Engineer: The target is a DUF2507 domain-containing protein from Planococcaceae. Its site is a mostly helical surface, largely hydrophobic with some polar and charged residues.

The target sequence: MSQELTQNVSAFGYELIRDHILSSILGKNEEDILYWAGKELARKFPATTIEEVLQFFADASWGILTLDKQSKDEAFFTLSGAEDLLHITHRCFRLEAGFLAEQHQNMSGLLTECLDDKHERKNSVTFHVKWDLKDPIER

The starting design, a 64-residue minibinder: QSEEFFLEFLQELKNADNPSEVVDEFIEKIKANSGDFDDSDRIVLDILLFLLEFLRKALKKFEQ

The predicted pose of the binder on its target:
């Protein structure tokens, strides 16, 4: 009972900030700012393997992230959640996209970007991570 | 107490002359109460604090 109420408060606070306050204040800049914020967040919580990235999504309560397909210069991930993805149509997932891009860039050393695509019929989001095999980012 | 904690923050934010200071104080309140969360909430809390810092910075620009 007490633990469930504590979890609900964290989710309420996160949702209030993420989906209402930030989106209202950031306005038209929300997508770009959240993409950069996701990259900064990845630097704060660096992962060394894809498995650690998947675990972070679960630990952060972002949902269940799965790797669908990977080739030499791109990867596709699907983010799904059980019933808690009711907000999927209204949430900006550029935060998660920036996080994924930066984590892959750090692991590979190659310039990496990520696009998100919402699939309302499946209640899911697809992330398309793309990197340039000939553009190392060493700085 | 829990939901009221966040709703009081929202009310203070609406009424403030310097909203970024309200966010700063809220960040400190969350940090002071962070020992009340178990390990499964720690990452969510850290992300929340991270997002609040971005909010603080955005509000600071508008206050000038």
């Amino acid at each position: 009972m007490s633990q469930e109420l504590t979890q609900n408060v964290s989710a309420f606070g996160y949702e209030l900030i993420r989906d209402h306050i930030l989106s209202s204040i950031l306005g038209k800049n929300e997508e770009d700012i959240l993409y950069w914020a996701g990259k900064e967040l990845a630097r704060k919580f660096p992962a060394t393997t894809i498995e650690e990235v998947l675990q972070f999504f679960a630990d952060a309560s972002w949902g269940i992230l799965t790797l669908d397909k990977q080739s030499k210069d791109e990867a596709f991930f699907t983010l799904s959640g059980a019933e808690d993805l009711l907000h999927i149509t209204h949430r900006c997932f550029r935060l998660e996209a920036g996080f994924l891009a930066e984590q892959h860039q750090n692991m590979s050393g190659l310039l990496t970007e990520c696009l998100d695509d919402k699939h309302e019929r499946k209640n899911s989001v697809t992330f398309h991570v793309k990197w340039d095999l000939k553009d190392p980012i060493e700085r | 107490q829990s939901e009221e904690f966040f709703l009081e923050f929202l009310q203070e934010l609406k009424n403030a002359d310097n909203p970024s200071e309200v966010v700063d104080e809220f960040i400190e309140k969350i940090k002071a109460n962070s020992g009340d969360f178990d390990d499964s909430d720690r990452i969510v809390l850290d992300i929340l604090l991270f997002l609040l810092e971005f909010l603080r910075k955005a509000l600071k620009k508008f206050e000038q």

Analyst: Every structure and every effect on binding here is computed, not measured. Each variant makes swaps in the baseline, meaning the best binder so far.

Engineer: What does L51Q, in the binder's third helix, do?

Analyst: Predicted affinity decreases sharply. L51 sits against target Y14, L22 and L95, and with glutamine the binder cannot be placed reliably. Burying a polar amide among those side chains is probably costly.

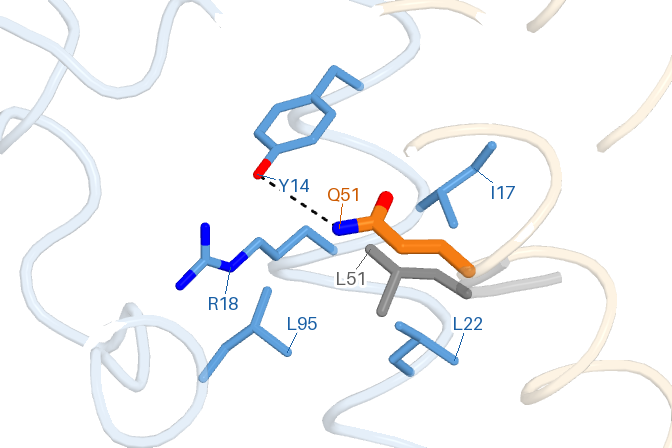
L51Q near target Y14, L22 and L95, with the old side chain gray, the new one orange and target residues blue. These views use one predicted model apiece and draw its polar contacts as dashes; some don't hold up in repeat predictions, and the text doesn't count them.

Engineer: And I47Y, a turn earlier?

Analyst: It brings a large decrease in predicted affinity. I47 nestles among target Y14, L41, F56, A60 and W62, whereas the variant has no dependable bound structure. Tyrosine may be too bulky for that pocket.

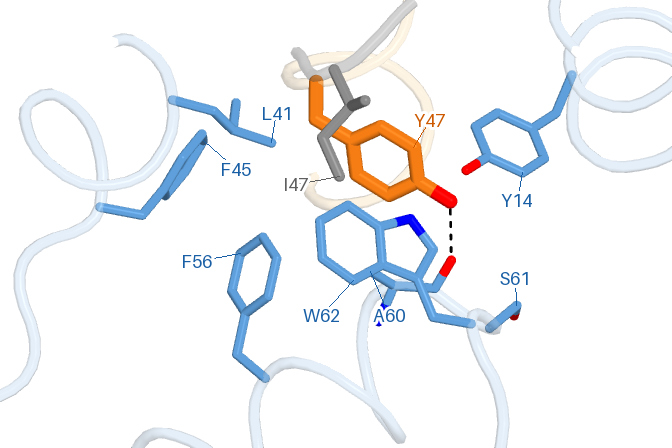
I47Y among target Y14, L41, F56, A60 and W62.

Engineer: How about L51Y?

Analyst: Predicted affinity again decreases steeply. Leucine's fit against target Y14, L22 and L95 gives way to an uncertain binding mode. Tyrosine adds both a ring and a hydroxyl, so size or polarity could be responsible.

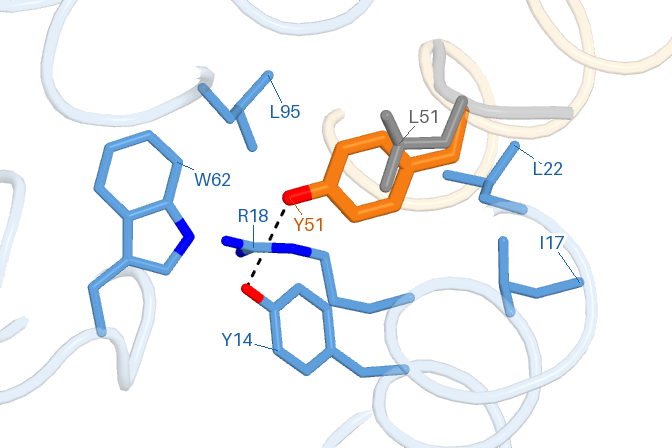
L51Y beside target Y14, L22 and L95.

Engineer: What about D46N, in the same helix?

Analyst: Predicted affinity is about unchanged, so the starting design remains the baseline. D46 leans on target F45, which asparagine only grazes. The negative charge seems to matter little.

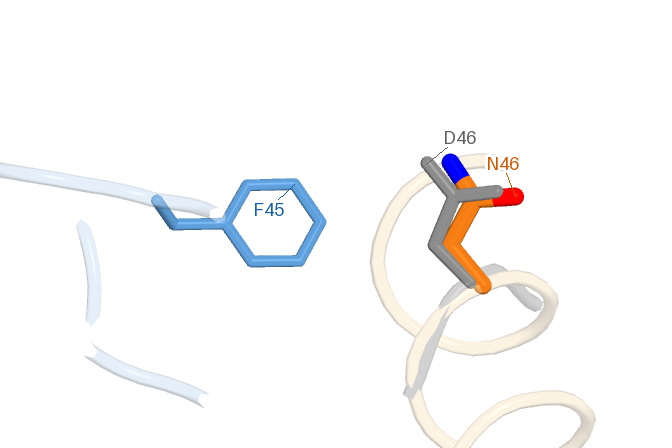
D46N next to target F45.

Engineer: Suppose S2W, near the N-terminus, comes with I47W and L59M in helix 3.

Analyst: Together they greatly decrease predicted affinity. In the baseline, S2 brushes target V9, I47 fills its pocket and L59 meets target I25. No credible complex emerges afterward. Crowding at binder position 47 would echo the tyrosine result, but the swaps cannot be separated.

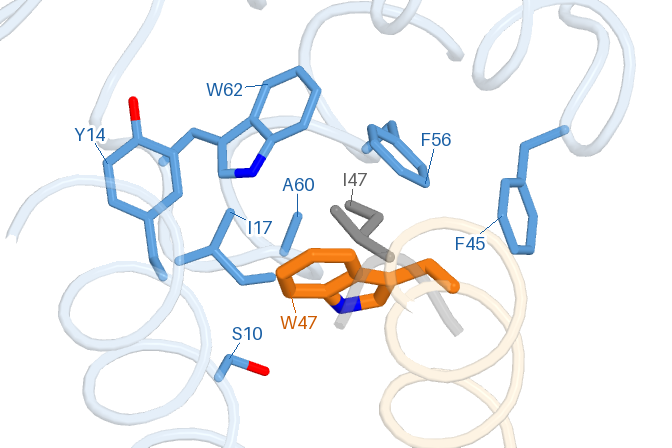
I47W with target Y14, F56, A60 and W62.

Engineer: What happens with L48I, also in helix 3?

Analyst: Predicted affinity increases, and this becomes the baseline. Leucine contacts target I17, while isoleucine lies against target Y14. Branching closer to the backbone may present the same hydrophobic bulk more favorably to that ring.

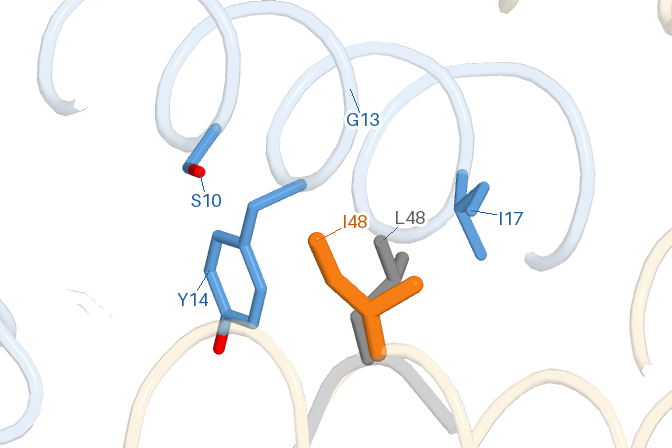
L48I near target G13, Y14 and I17.

Engineer: And F6V, in helix 1?

Analyst: Predicted affinity decreases markedly. F6 spans target V9, F12, G13 and I17, while valine meets target F12 and L16. Other contacts shift too: binder L7 loses target F12, and binder L51 gains target I17 and R18. The broad ring probably helps seat helix 1 over the space left by the target's glycine.

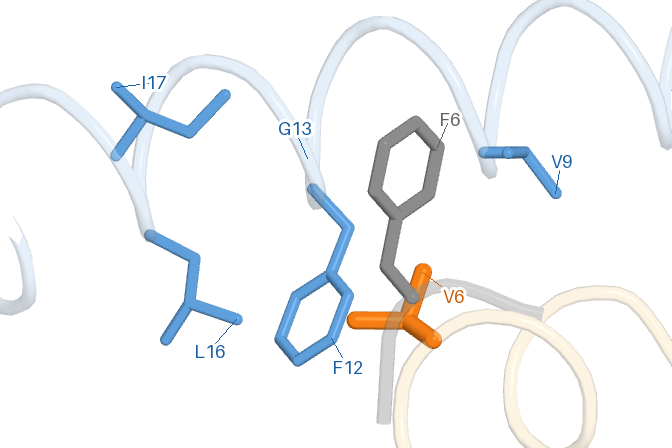
F6V with target V9, F12, G13, L16 and I17.

Engineer: What about E3V, D36N and I48Y, one in each helix?

Analyst: The decrease in predicted affinity is large. Binder position 3 lets go of target F12, and position 36 stays peripheral. Y48 reaches target G13 and Y14, but binder I47 loses target Y14 and binder L51 loses target L22. Tyrosine may push its neighbors away, though its effect is not isolated.

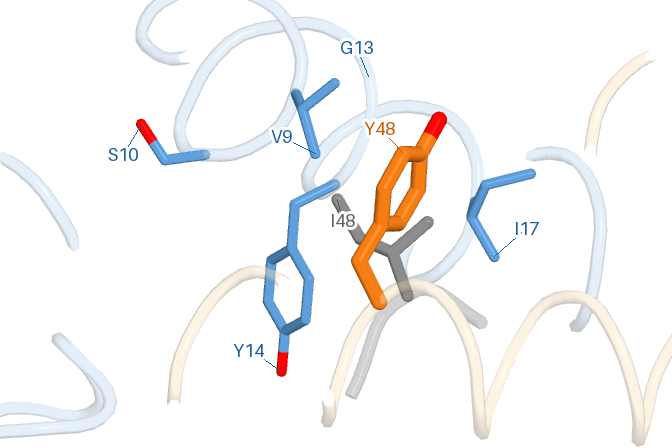
I48Y beside target G13, Y14 and I17.

Engineer: How do S2W, F6N and L59I fare together?

Analyst: Predicted affinity decreases sharply. W2 moves to target F12, N6 meets target F12 and L16, and I59 keeps target I25. Binder I47 also loses target Y14 and L41. Removing the F6 ring is a plausible cause, given F6V.

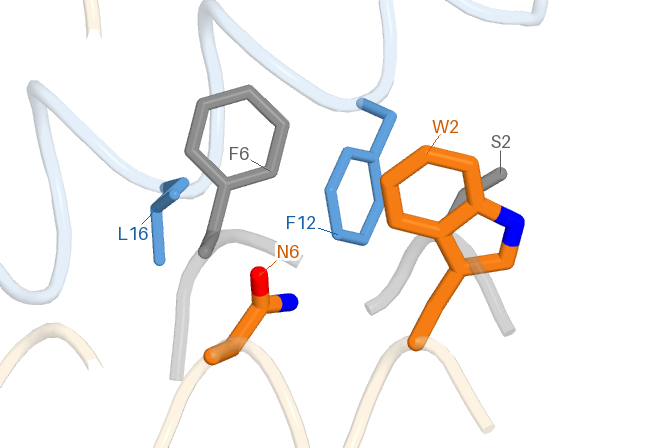
F6N and S2W near target F12 and L16, with the old binder laid onto the new pose.

Engineer: And I47V, L52A and F54D, all in helix 3?

Analyst: They steeply decrease predicted affinity, leaving no trustworthy pose. In the baseline, I47 occupies its pocket, L52 covers target I17, and F54 rests on target I33, W36, A37 and E40. Each swap removes hydrophobic surface, and aspartate might also repel target E40.

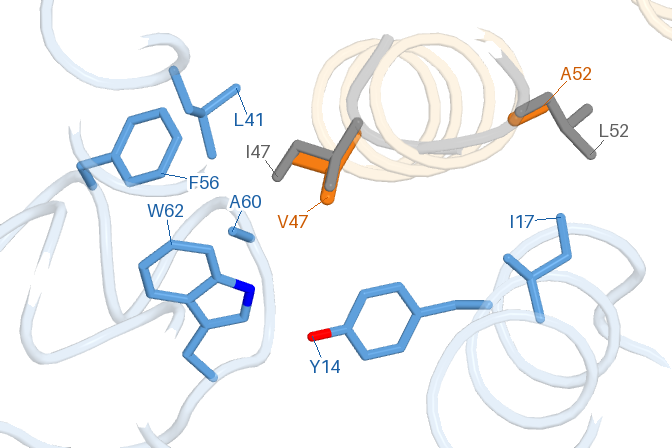
I47V and L52A with target Y14, I17, L41 and W62.

Engineer: What does the charge reversal E3R do in helix 1?

Analyst: It increases predicted affinity and joins L48I in the baseline. Both side chains lie against target F12, while binder F37 loses target T6. Arginine's positive charge may suit an aromatic face better, but the contacts alone do not explain the gain.

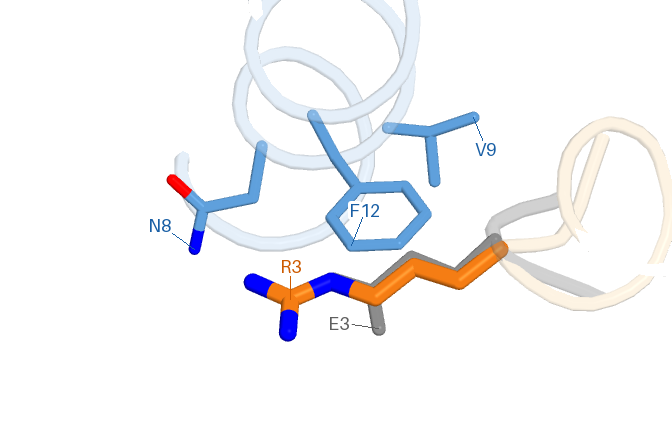
E3R near target N8, V9 and F12.

Engineer: And I43K, early in helix 3?

Analyst: Predicted affinity holds about level, so I43 stays. Lysine keeps the same partners, target F56, D59 and A60. Its long carbon chain can presumably stand in for isoleucine.

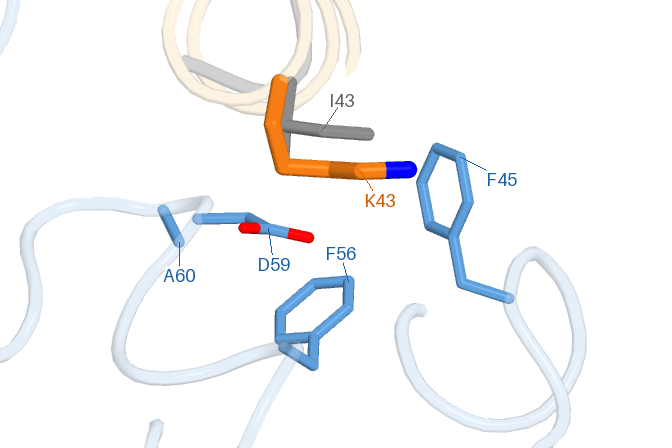
I43K beside target F56, D59 and A60.

Engineer: What of I47L, F54V and A58Y, along that helix?

Analyst: Predicted affinity increases, and all three enter the baseline. L47 retains the pocket except for target F56, and V54 only skims target I33 and A37. Where A58 hardly reaches target L26, Y58 lies against target I25, L26 and I33 and hydrogen-bonds to target N29. That may outweigh losses such as binder L59 leaving target I25, but no single swap can take the credit.

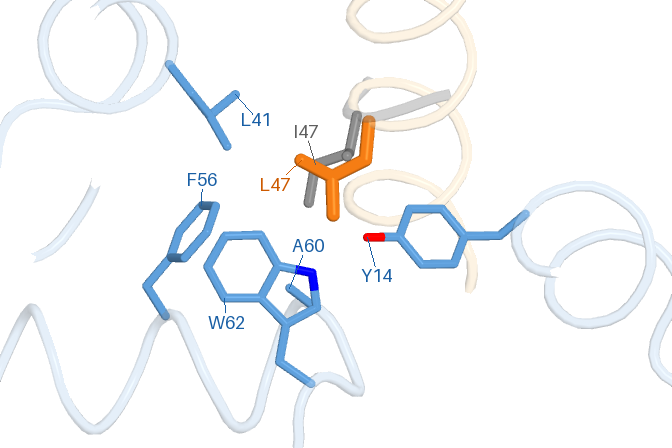
I47L among target Y14, L41, F56, A60 and W62.

Engineer: How does F6I compare with that baseline?

Analyst: Predicted affinity decreases greatly. Like valine, isoleucine touches target F12 and L16 and gives up target V9, G13 and I17. Binder D41 also loses its hydrogen bond to target S10. Hydrophobicity alone apparently cannot replace the flat ring.

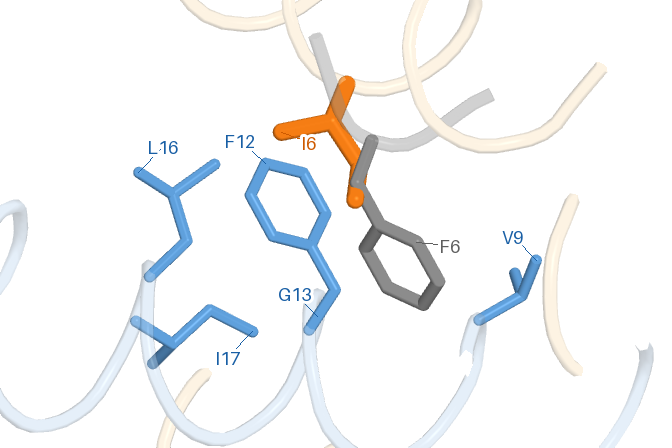
F6I with target V9, F12, G13, L16 and I17.

Engineer: And L51W?

Analyst: There is a steep decrease in predicted affinity. Tryptophan keeps leucine's current partners, target Y14, R18 and L22, and adds target L34, A37 and L95. The wider contact does not explain the loss. Alongside glutamine and tyrosine, it suggests a need for a nonpolar side chain of modest size.

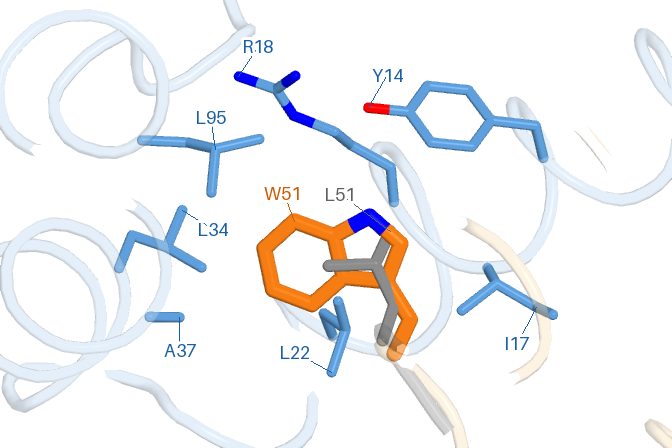
L51W among target Y14, R18, L22, L34, A37 and L95.

Engineer: What about L47F, L52F and Y58N?

Analyst: Predicted affinity decreases sharply, and the binder's placement becomes uncertain. Rings replace the leucines facing the target's W62 pocket and I17, while asparagine replaces the tyrosine covering target I25, L26 and I33. Both crowding and lost surface could contribute.

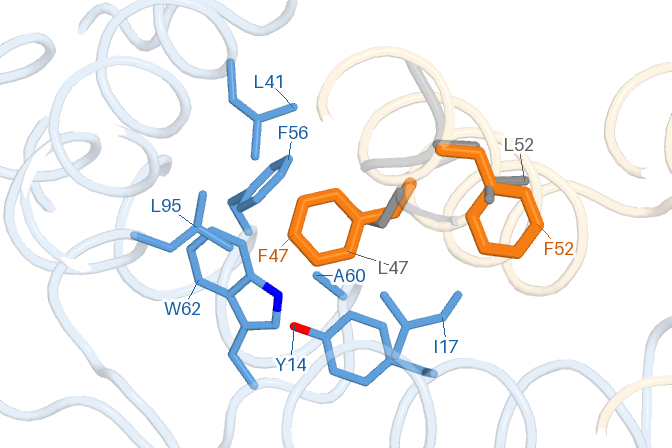
L47F and L52F with target Y14, I17, L41 and W62.

Engineer: What does D38P do, in the loop before helix 3?

Analyst: Predicted affinity increases, making this variant the baseline. Neither residue has a lasting contact with the target, so the interface offers no explanation. Proline might stiffen the loop in a useful shape.

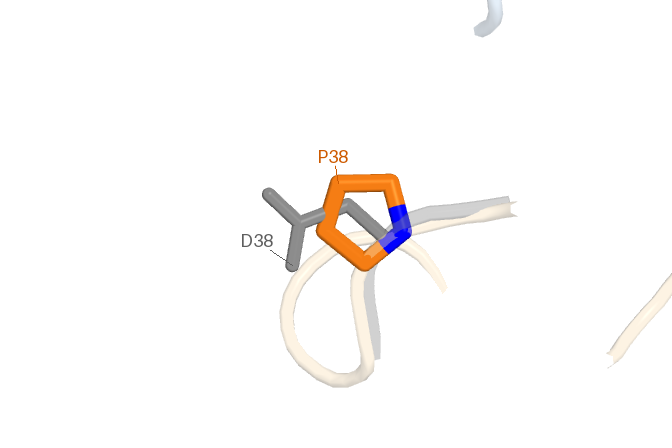
D38P, with no target residue close enough to be drawn.

Engineer: And S2M?

Analyst: That swap decreases predicted affinity, so serine stays. Methionine settles against target V9, which serine only brushes. The closer contact may be offset by binder L10 losing target L16.

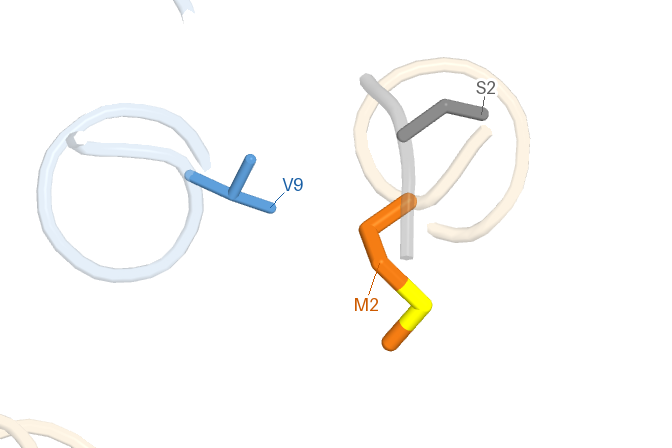
S2M next to target V9.

Engineer: Which design is best overall?

Analyst: The one carrying E3R, D38P, I47L, L48I, F54V and A58Y. Its predicted affinity is far above that of the start, and its interface is modelled with confidence.

Its sequence: QSREFFLEFLQELKNADNPSEVVDEFIEKIKANSGDFPDSDRIVLDLILFLLEVLRKYLKKFEQ

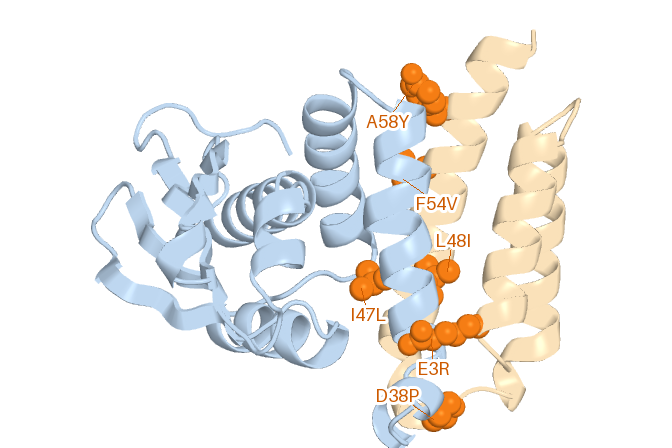
The final complex, with the target pale blue, the binder pale orange and side chains that differ from the start as orange spheres.

Engineer: So what does this target want from a binder?

Analyst: The predictions favor a closely fitted hydrophobic face on helix 3. That means leucine or isoleucine at binder position 47 for the pocket around target W62, isoleucine at 48 against target Y14, and leucine at 51 beside target L22. Binder V44, F50, L52 and L55 extend that face, and binder D41 hydrogen-bonds to target S10. Tyrosine at 58 adds packing and a hydrogen bond, though its support comes only in combination with L47 and V54.

Elsewhere on the binder, they favor phenylalanine at 6 over target G13, arginine at 3 by target F12, and proline at loop position 38. Positions 43 and 46 tolerate the charge changes tried. The predictions argue against aromatics at 47 or 51, a polar residue at 51, smaller side chains at 6 and methionine at 2. Shape appears to matter more here than simply touching more of the target.